# Tuning a nanobody against a Cyanobium DOMON-like protein

The starting design is a 114-residue nanobody (VHH) directed at a DOMON-like domain-containing protein from an unclassified Cyanobium.

Target sequence: MARHPFELVPFPDPTPTDSTASGPTTALTNPKLTIQGQLSLDPREQGGPALELLIELTTAAGHPGLEALLIPEAQATPGAPRRDGLWEHTCLECFVAPAGQPSYLEFNLCPDGAWNVYALEGYRQGLKPAAGFDALPFDCQRSASALSLSLRCQLPEAWATATAFDWQVSAVLEQRGGLLSYWALRHPAGAADFHARPQWTQASPL

Starting nanobody: QVQLVETGGGLVQPGGSLRLSCTASGFTFDGGSMTWYRQAPGKQRELVAVIKWYSGETNYTDSVRGRFTISRDNTKNMVYLQMNSLKPEDTAVYYCNVDFGGSWGQGTQVTVSS

Computed backbone of the complex, before any changes:
Amino acid sequence: MARHPFELVPFPDPTPTDSTASGPTTALTNPKLTIQGQLSLDPREQGGPALELLIELTTAAGHPGLEALLIPEAQATPGAPRRDGLWEHTCLECFVAPAGQPSYLEFNLCPDGAWNVYALEGYRQGLKPAAGFDALPFDCQRSASALSLSLRCQLPEAWATATAFDWQVSAVLEQRGGLLSYWALRHPAGAADFHARPQWTQASPL
Amino acid sequence: QVQLVETGGGLVQPGGSLRLSCTASGFTFDGGSMTWYRQAPGKQRELVAVIKWYSGETNYTDSVRGRFTISRDNTKNMVYLQMNSLKPEDTAVYYCNVDFGGSWGQGTQVTVSS
């Protein structure tokens, strides 16, 4: 069973003249915020591989912690249905596809328990709710200094014969005032674009 | 590449109004937010208003709430800032930005003076 550790990096702020801090950079791109985790893809005797995803967002002890973030509160809606638009607020995301295949899944996981899984036919093409996902159980726990999320689910049966996968992990963090910051394994030049397949981790074997 | 063009600035008297426009091109609007920022001489650039592209939800800094209105036209890829009851403290260069894009336009000057 291969585990793939990762750390997310923030999309850099544009700076027209001098410092990285001179613009409207109140986003949590400062060095006190870390988003780390691990991903594994485990083959199954039947059906598609099992996806495990662990993400932890932490701040250093003695600093303001997560108070600058707007993190949706959970628990009023157990077993929540799919919801669109989760990326406009704090949202953890995962993209996964068999290596060499243009189609992929996008997982959106909100700390309040809301979720969606989209199927795409290619780069930003043909987006629709993915079949085979009636529920998406994941655990999300929060303290003053950490937000952690764990997901375990089975990928589609059509992927049972795939031997390697491309994947991306990303986050959208909303701060007070509504400003969003964008985090991923890597970003393409010029924009935060989580769908940009060249920036994913390529061809991870099972 | 994202390109942003701000227009609509000018000289107005206190209590006056202006409407700023921002044309955005070079990307597909599929999520995120559009923002207005401003920078007065000798000061840091500050957030003014945010609009969420998908839902239309808005947020404002306290000093402009109730006086300024951010809006969007998805069919024209445009964002607007209606500024009413202008004060000398609103004098600044105003910039629009997309949170997921990496560039700034040249901005549009707003001067509030009697």

Residues are numbered sequentially along each chain, not by an antibody scheme. All structures and binding outcomes here come from computation rather than measurement.

The binder's CDR2 sits against target Glu88 and the strand around Gly178, with binder Lys52 forming a salt bridge to target Glu174. CDR3 meets target Leu180, Tyr182 and the Gly190–Ala192 loop, while Asp30 in CDR1 pairs with target Arg124. Each step changes the incumbent, the best design so far, and is judged against it.

## Step 1: p.Asn59Leu

The binder with p.Asn59Leu is predicted to be a far weaker hit than the incumbent. Asn59 in CDR2 rests against target Gly177 and Gly178. Glycines leave backbone exposed, which may suit a polar amide better than a branched hydrocarbon, but the variant cannot be placed reliably enough to check this.

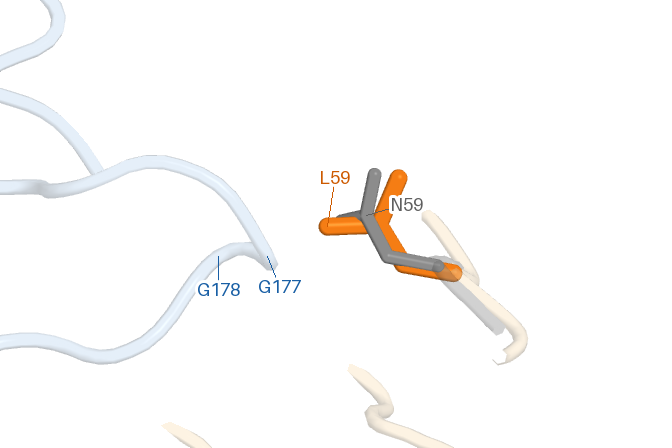
The p.Asn59Leu change beside target Gly177 and Gly178, with the old side chain gray, the new one orange and target residues blue. Throughout, dashed lines are the polar contacts of just the one model drawn; some don't hold up in repeat predictions, and the text doesn't count them.

## Step 2: p.Asp30Gln and p.Ser55His

With p.Asp30Gln and p.Ser55His in place, the binder roughly matches the incumbent in predicted binding. Gln30 replaces the salt bridge to target Arg124 with hydrogen bonding and packing. His55 preserves serine's hydrogen bonds to target Glu88 and also reaches Gly85. Polar groups still serve both sites, which may explain the tie. Neither change is kept.

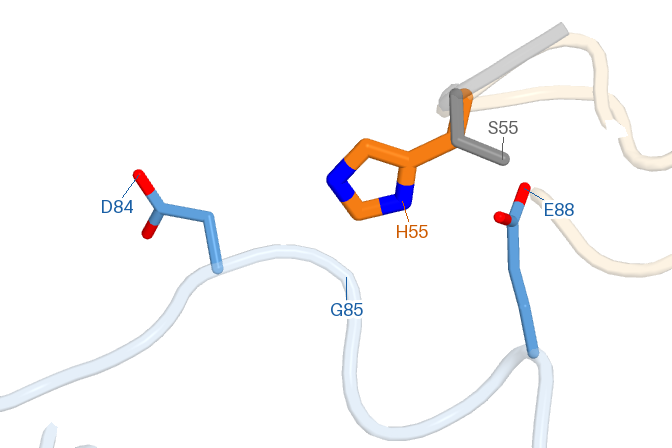
The p.Ser55His change with target Asp84, Gly85 and Glu88.

## Step 3: p.Glu57Asp

Predicted binding of the target deteriorates after p.Glu57Asp. Glu57 in CDR2 lies near target Glu174, another negative charge, whereas the shorter aspartate makes no lasting contact. Relieving that apparent repulsion ought to help, so the contacts do not explain the loss. Glu57 stays.

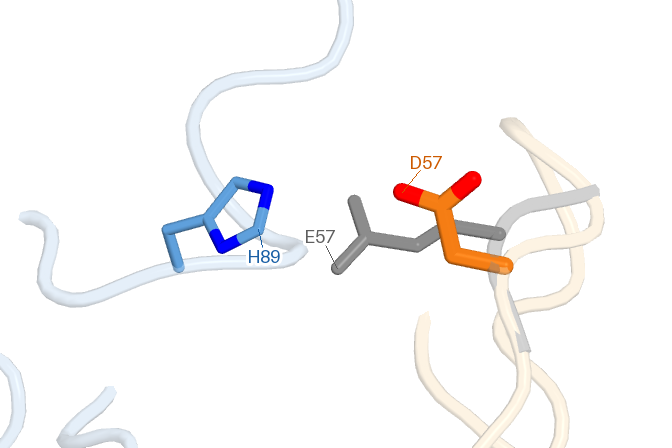
The p.Glu57Asp change with target His89.

## Step 4: p.Gly101Thr

The p.Gly101Thr variant is modelled to bind more tightly than the incumbent. Both residues only graze target Phe11, Gly190 and Ala191, and binder Trp104 loses its hydrogen bond to the backbone of target Pro14. Contacts therefore do not account for the gain; replacing a flexible glycine may steady CDR3. This variant becomes the incumbent.

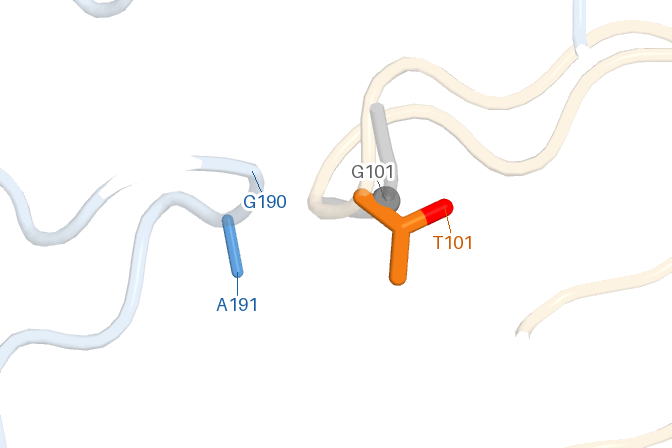
The p.Gly101Thr change with target Gly190 and Ala191.

## Step 5: p.Tyr54Lys and p.Asp99Leu

The binder with p.Tyr54Lys and p.Asp99Leu is a far weaker predicted hit than the incumbent. Tyr54 lays its ring against target Gly85, Trp87 and Glu88; lysine retains only the backbone hydrogen bond to Glu88. Asp99 hydrogen-bonds to target Tyr182 in the incumbent, while leucine cannot and instead meets Leu179. Either loss could be responsible, and both changes are dropped.

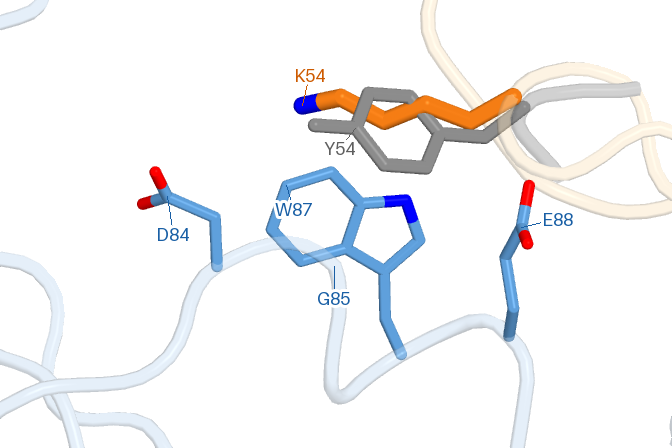
The p.Tyr54Lys change with target Asp84, Gly85, Trp87 and Glu88.

## Step 6: p.Asn97Lys

With p.Asn97Lys in place, the binder is expected to perform about as well as the incumbent. Asn97 in CDR3 has no persistent partner, and lysine reaches target Asp13 to form a salt bridge. The cost of stripping water from both charges may cancel the attraction. The change is not retained.

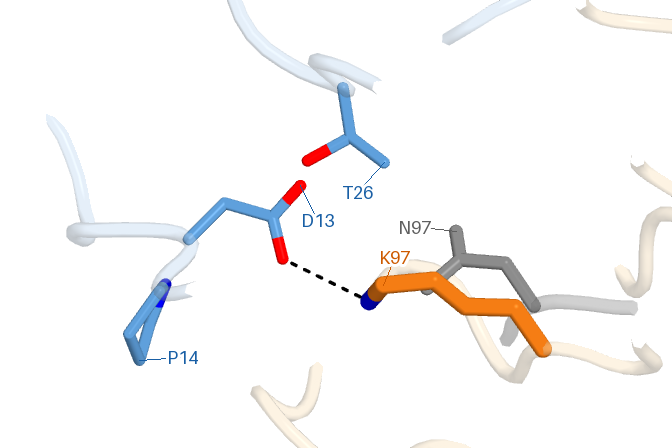
The p.Asn97Lys change with target Asp13, Pro14 and Thr26.

## Step 7: p.Thr28Ile and p.Ser33Val

Computed binding improves after p.Thr28Ile and p.Ser33Val, both in CDR1. Position 28 stays clear of the target. Ser33 only brushes target Leu180 and Tyr182, whereas valine settles against Leu180, a natural hydrophobic pairing. Binder Lys52 meanwhile gives up its contact with Leu180 and hydrogen-bonds to target His89. Valine offers the more visible explanation, but neither change is tested alone. Both carry forward.

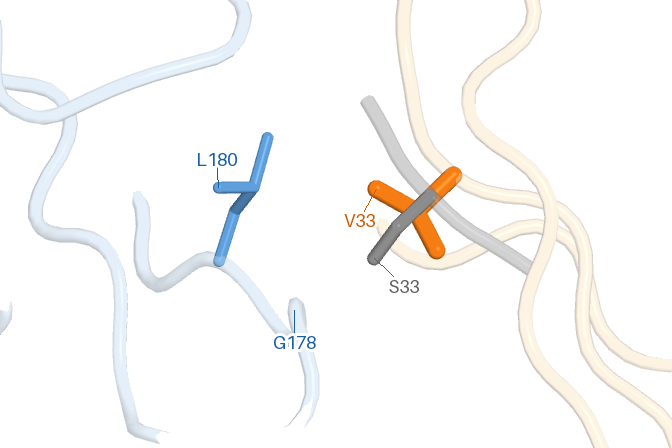
The p.Ser33Val change with target Gly178 and Leu180.

## Step 8: p.Thr101Leu and p.Gly102Asn

The variant carrying p.Thr101Leu and p.Gly102Asn is predicted to bind about as tightly as the incumbent. Leu101 remains as peripheral as threonine. Gly102 by now only skims target Phe11, while asparagine contacts Phe11, Pro14 and Gly190 and bonds to Gly190 backbone to backbone. These extra contacts bring no net gain, and the incumbent stands.

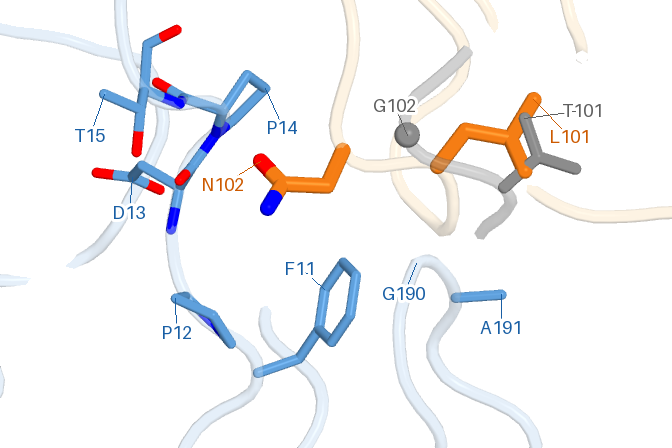
The p.Gly102Asn and p.Thr101Leu changes with target Phe11 through Thr15, Gly190 and Ala191.

## Step 9: p.Ile28Leu and p.Thr101Ser

The binder with p.Ile28Leu and p.Thr101Ser is a comparable hit to the incumbent in the prediction. Leu28, like isoleucine, does not engage the target, and Ser101 keeps only a glancing contact with target Gly190. The tie fits the idea that having a side chain at 101 matters more than its exact shape. Neither change is adopted.

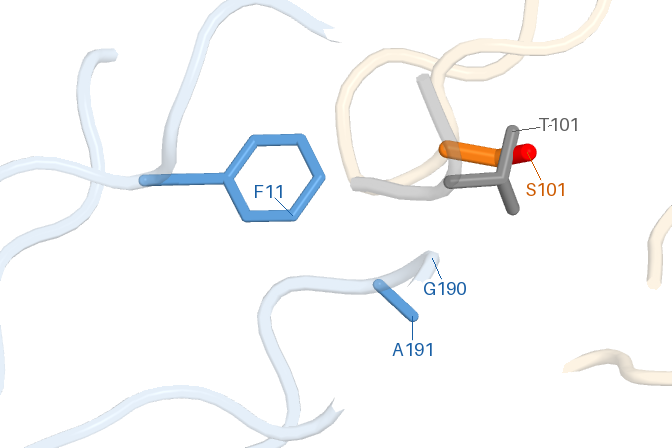
The p.Thr101Ser change with target Phe11, Gly190 and Ala191.

## Step 10: p.Gly102Tyr

With p.Gly102Tyr in place, the binder approximately matches the incumbent's modelled binding. The ring lies against target Phe11 and Pro12, extending glycine's faint contact, while binder Lys52 loses its bond to target His89. As in step 8, this edge seems to accept bulk without rewarding it. Gly102 remains.

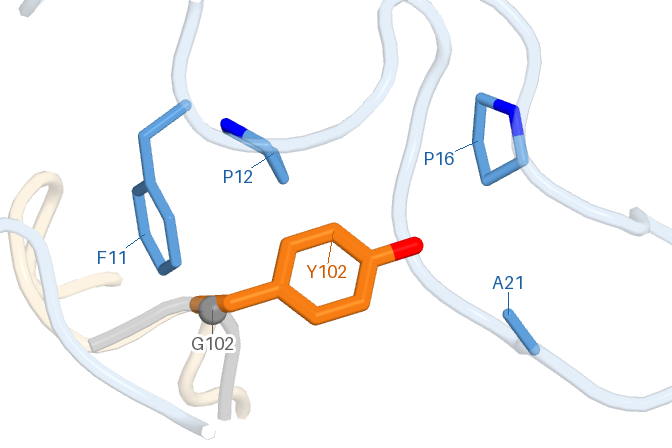
The p.Gly102Tyr change with target Phe11, Pro12, Pro16 and Ala21.

## Step 11: p.Trp53Ala and p.Phe100Ile

Predicted binding improves after p.Trp53Ala and p.Phe100Ile. Trp53 bonds to target Glu88 through its backbone, and alanine leaves only a slight touch there. Ile100 preserves phenylalanine's packing against target Tyr182 and its backbone hydrogen bond with Ala192. The bond from binder Lys52 to target His89 disappears. Smaller side chains may let the loops seat more comfortably, though the contacts show no clear cause. The pair enters the incumbent.

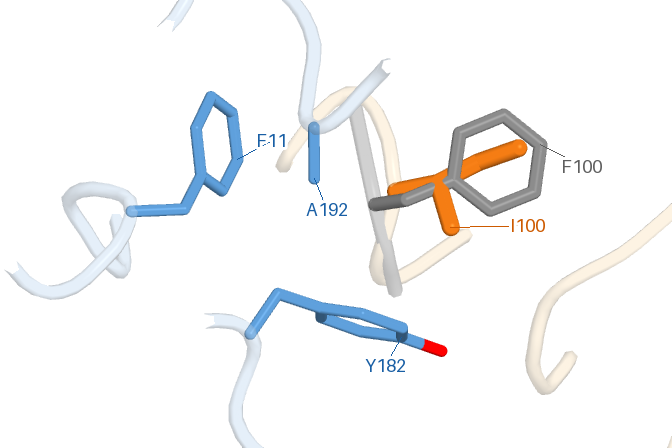
The p.Phe100Ile change with target Phe11, Tyr182 and Ala192.

## Step 12: p.Lys52Arg and p.Ala53Ser

The variant with p.Lys52Arg and p.Ala53Ser is computed to bind less tightly than the incumbent. Arginine keeps lysine's salt bridge to target Glu174 and its contacts with Glu88 and Gly178, adding a hydrogen bond to the Gly178 backbone. Ser53, like alanine, hardly reaches Glu88. Nothing here explains the decline, although arginine's broader tip might fit less well. Both changes are discarded.

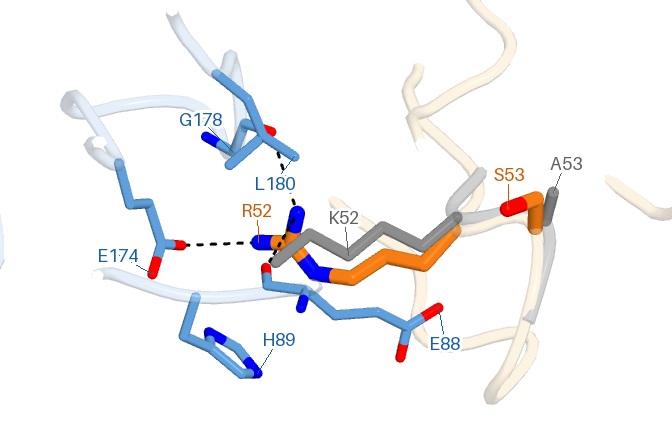
The p.Lys52Arg and p.Ala53Ser changes with target Glu88, His89, Glu174, Gly178 and Leu180.

## Step 13: p.Asp99Asn

The binder with p.Asp99Asn is predicted to be a weaker hit than the incumbent. Asparagine is nearly the same size as aspartate, yet it loses the hydrogen bond and close packing with target Tyr182, merely brushing that residue, Phe11 and Leu180. This isolated change suggests that the carboxylate matters, plausibly as a stronger acceptor for the tyrosine hydroxyl. Asp99 stays.

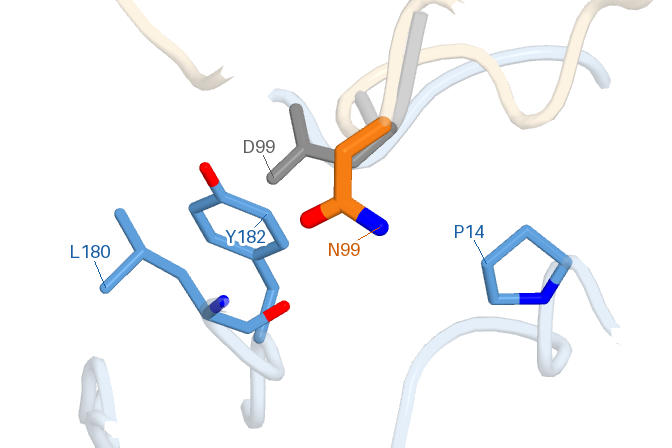
The p.Asp99Asn change with target Pro14, Leu180 and Tyr182.

## Step 14: p.Ser55Gly and p.Asp99Gly

With p.Ser55Gly and p.Asp99Gly in place, the binder is predicted to underperform the incumbent by a wide margin. Gly55 loses serine's hydrogen bonds to target Glu88, and Gly99 is left scarcely in contact with target Tyr182. Both loops shed a polar anchor and may also become floppier. The blame cannot be divided, and neither change survives.

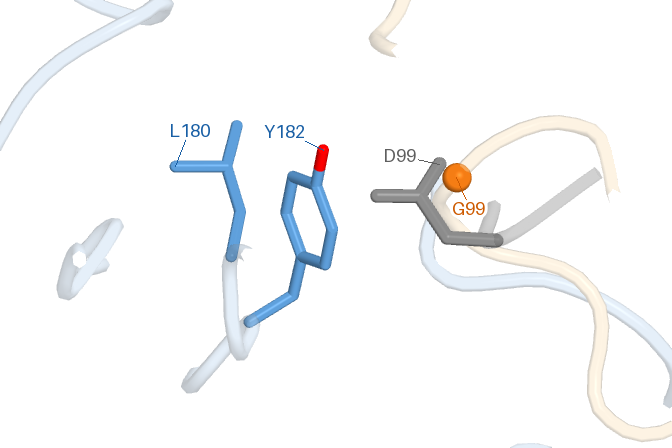
The p.Asp99Gly change with target Leu180 and Tyr182.

## Step 15: p.Ile100Phe and p.Thr101Leu

Modelled binding deteriorates after p.Ile100Phe and p.Thr101Leu. Phe100 keeps isoleucine's contacts with target Tyr182 and Ala192 and adds packing against Ala192, while Leu101 stays marginal. Leucine was tolerated in step 8, so suspicion falls on the bulkier residue at 100, but the different backgrounds prevent a firm conclusion. The incumbent is unchanged.

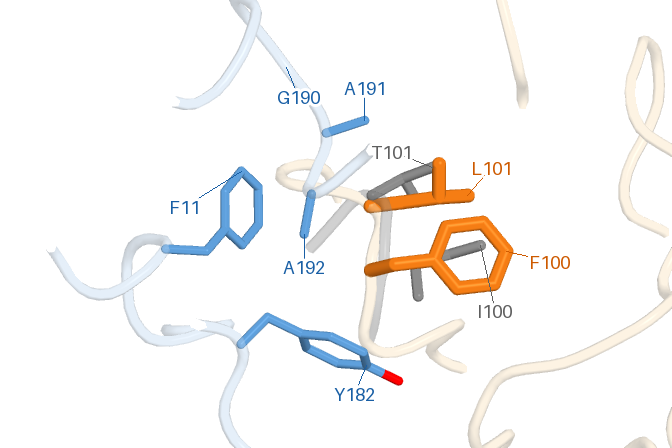
The p.Ile100Phe and p.Thr101Leu changes with target Phe11, Tyr182, Gly190, Ala191 and Ala192.

## Step 16: p.Val50Ile

The p.Val50Ile variant is expected to bind about as tightly as the incumbent. Val50 in CDR2 now only grazes target Gly177 through Leu179. The longer isoleucine rests against Gly178, and binder Asn59 gains a hydrogen bond to the backbone of target Gly177. The site seems to have room for the extra carbon without needing it, and valine stays.

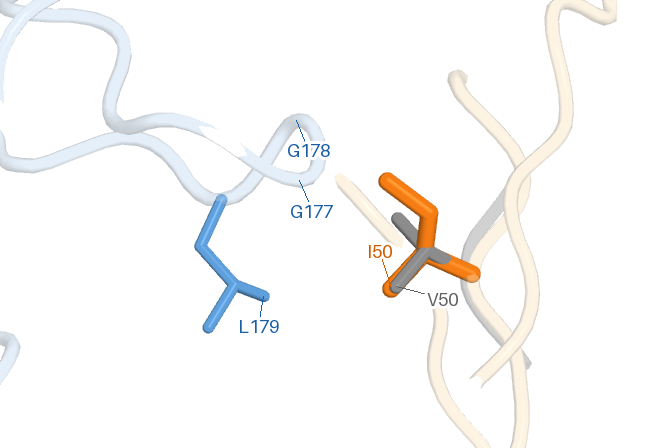
The p.Val50Ile change with target Gly177, Gly178 and Leu179.

## The resulting design

The best design is the incumbent from step 11, carrying p.Thr28Ile, p.Ser33Val, p.Trp53Ala, p.Phe100Ile and p.Gly101Thr. Its predicted binding is far better than the starting design's, and its interface is modelled with confidence.

Final nanobody: QVQLVETGGGLVQPGGSLRLSCTASGFIFDGGVMTWYRQAPGKQRELVAVIKAYSGETNYTDSVRGRFTISRDNTKNMVYLQMNSLKPEDTAVYYCNVDITGSWGQGTQVTVSS

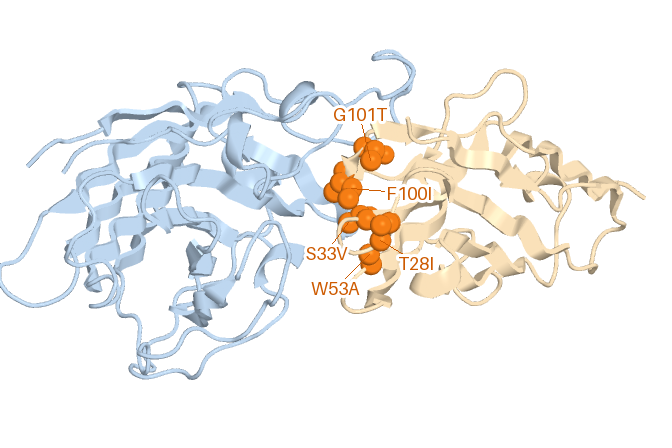
The whole final complex, with the target pale blue, the binder pale orange and side chains that differ from the start shown as orange spheres.

## What this target wants from a binder

The predictions favor polar anchors in both main loops. In CDR2, binder Lys52 supplies a positive charge for target Glu174, Ser55 hydrogen-bonds to Glu88, and Asn59 lies beside Gly177. In CDR3, Asp99 offers a carboxylate to target Tyr182; every variant replacing it fares worse.

Around these anchors, the favored design places the ring of Tyr54 against target Trp87, and compact hydrophobic side chains, Val33 and Ile100, against target Leu180 and Tyr182. Framework Tyr37 and Leu47 meet target Pro24 and Leu179. Threonine is preferred to glycine at binder position 101. Alanine suffices at 53, although the evidence there, as at 33, 54, 55 and 100, comes from paired changes.

The predictions argue against leucine at 59, shortening Glu57 and removing the acid at 99, and less certainly against arginine at 52 or phenylalanine at 100. Added contacts at binder positions 50, 97 and 102 bring no clear predicted benefit.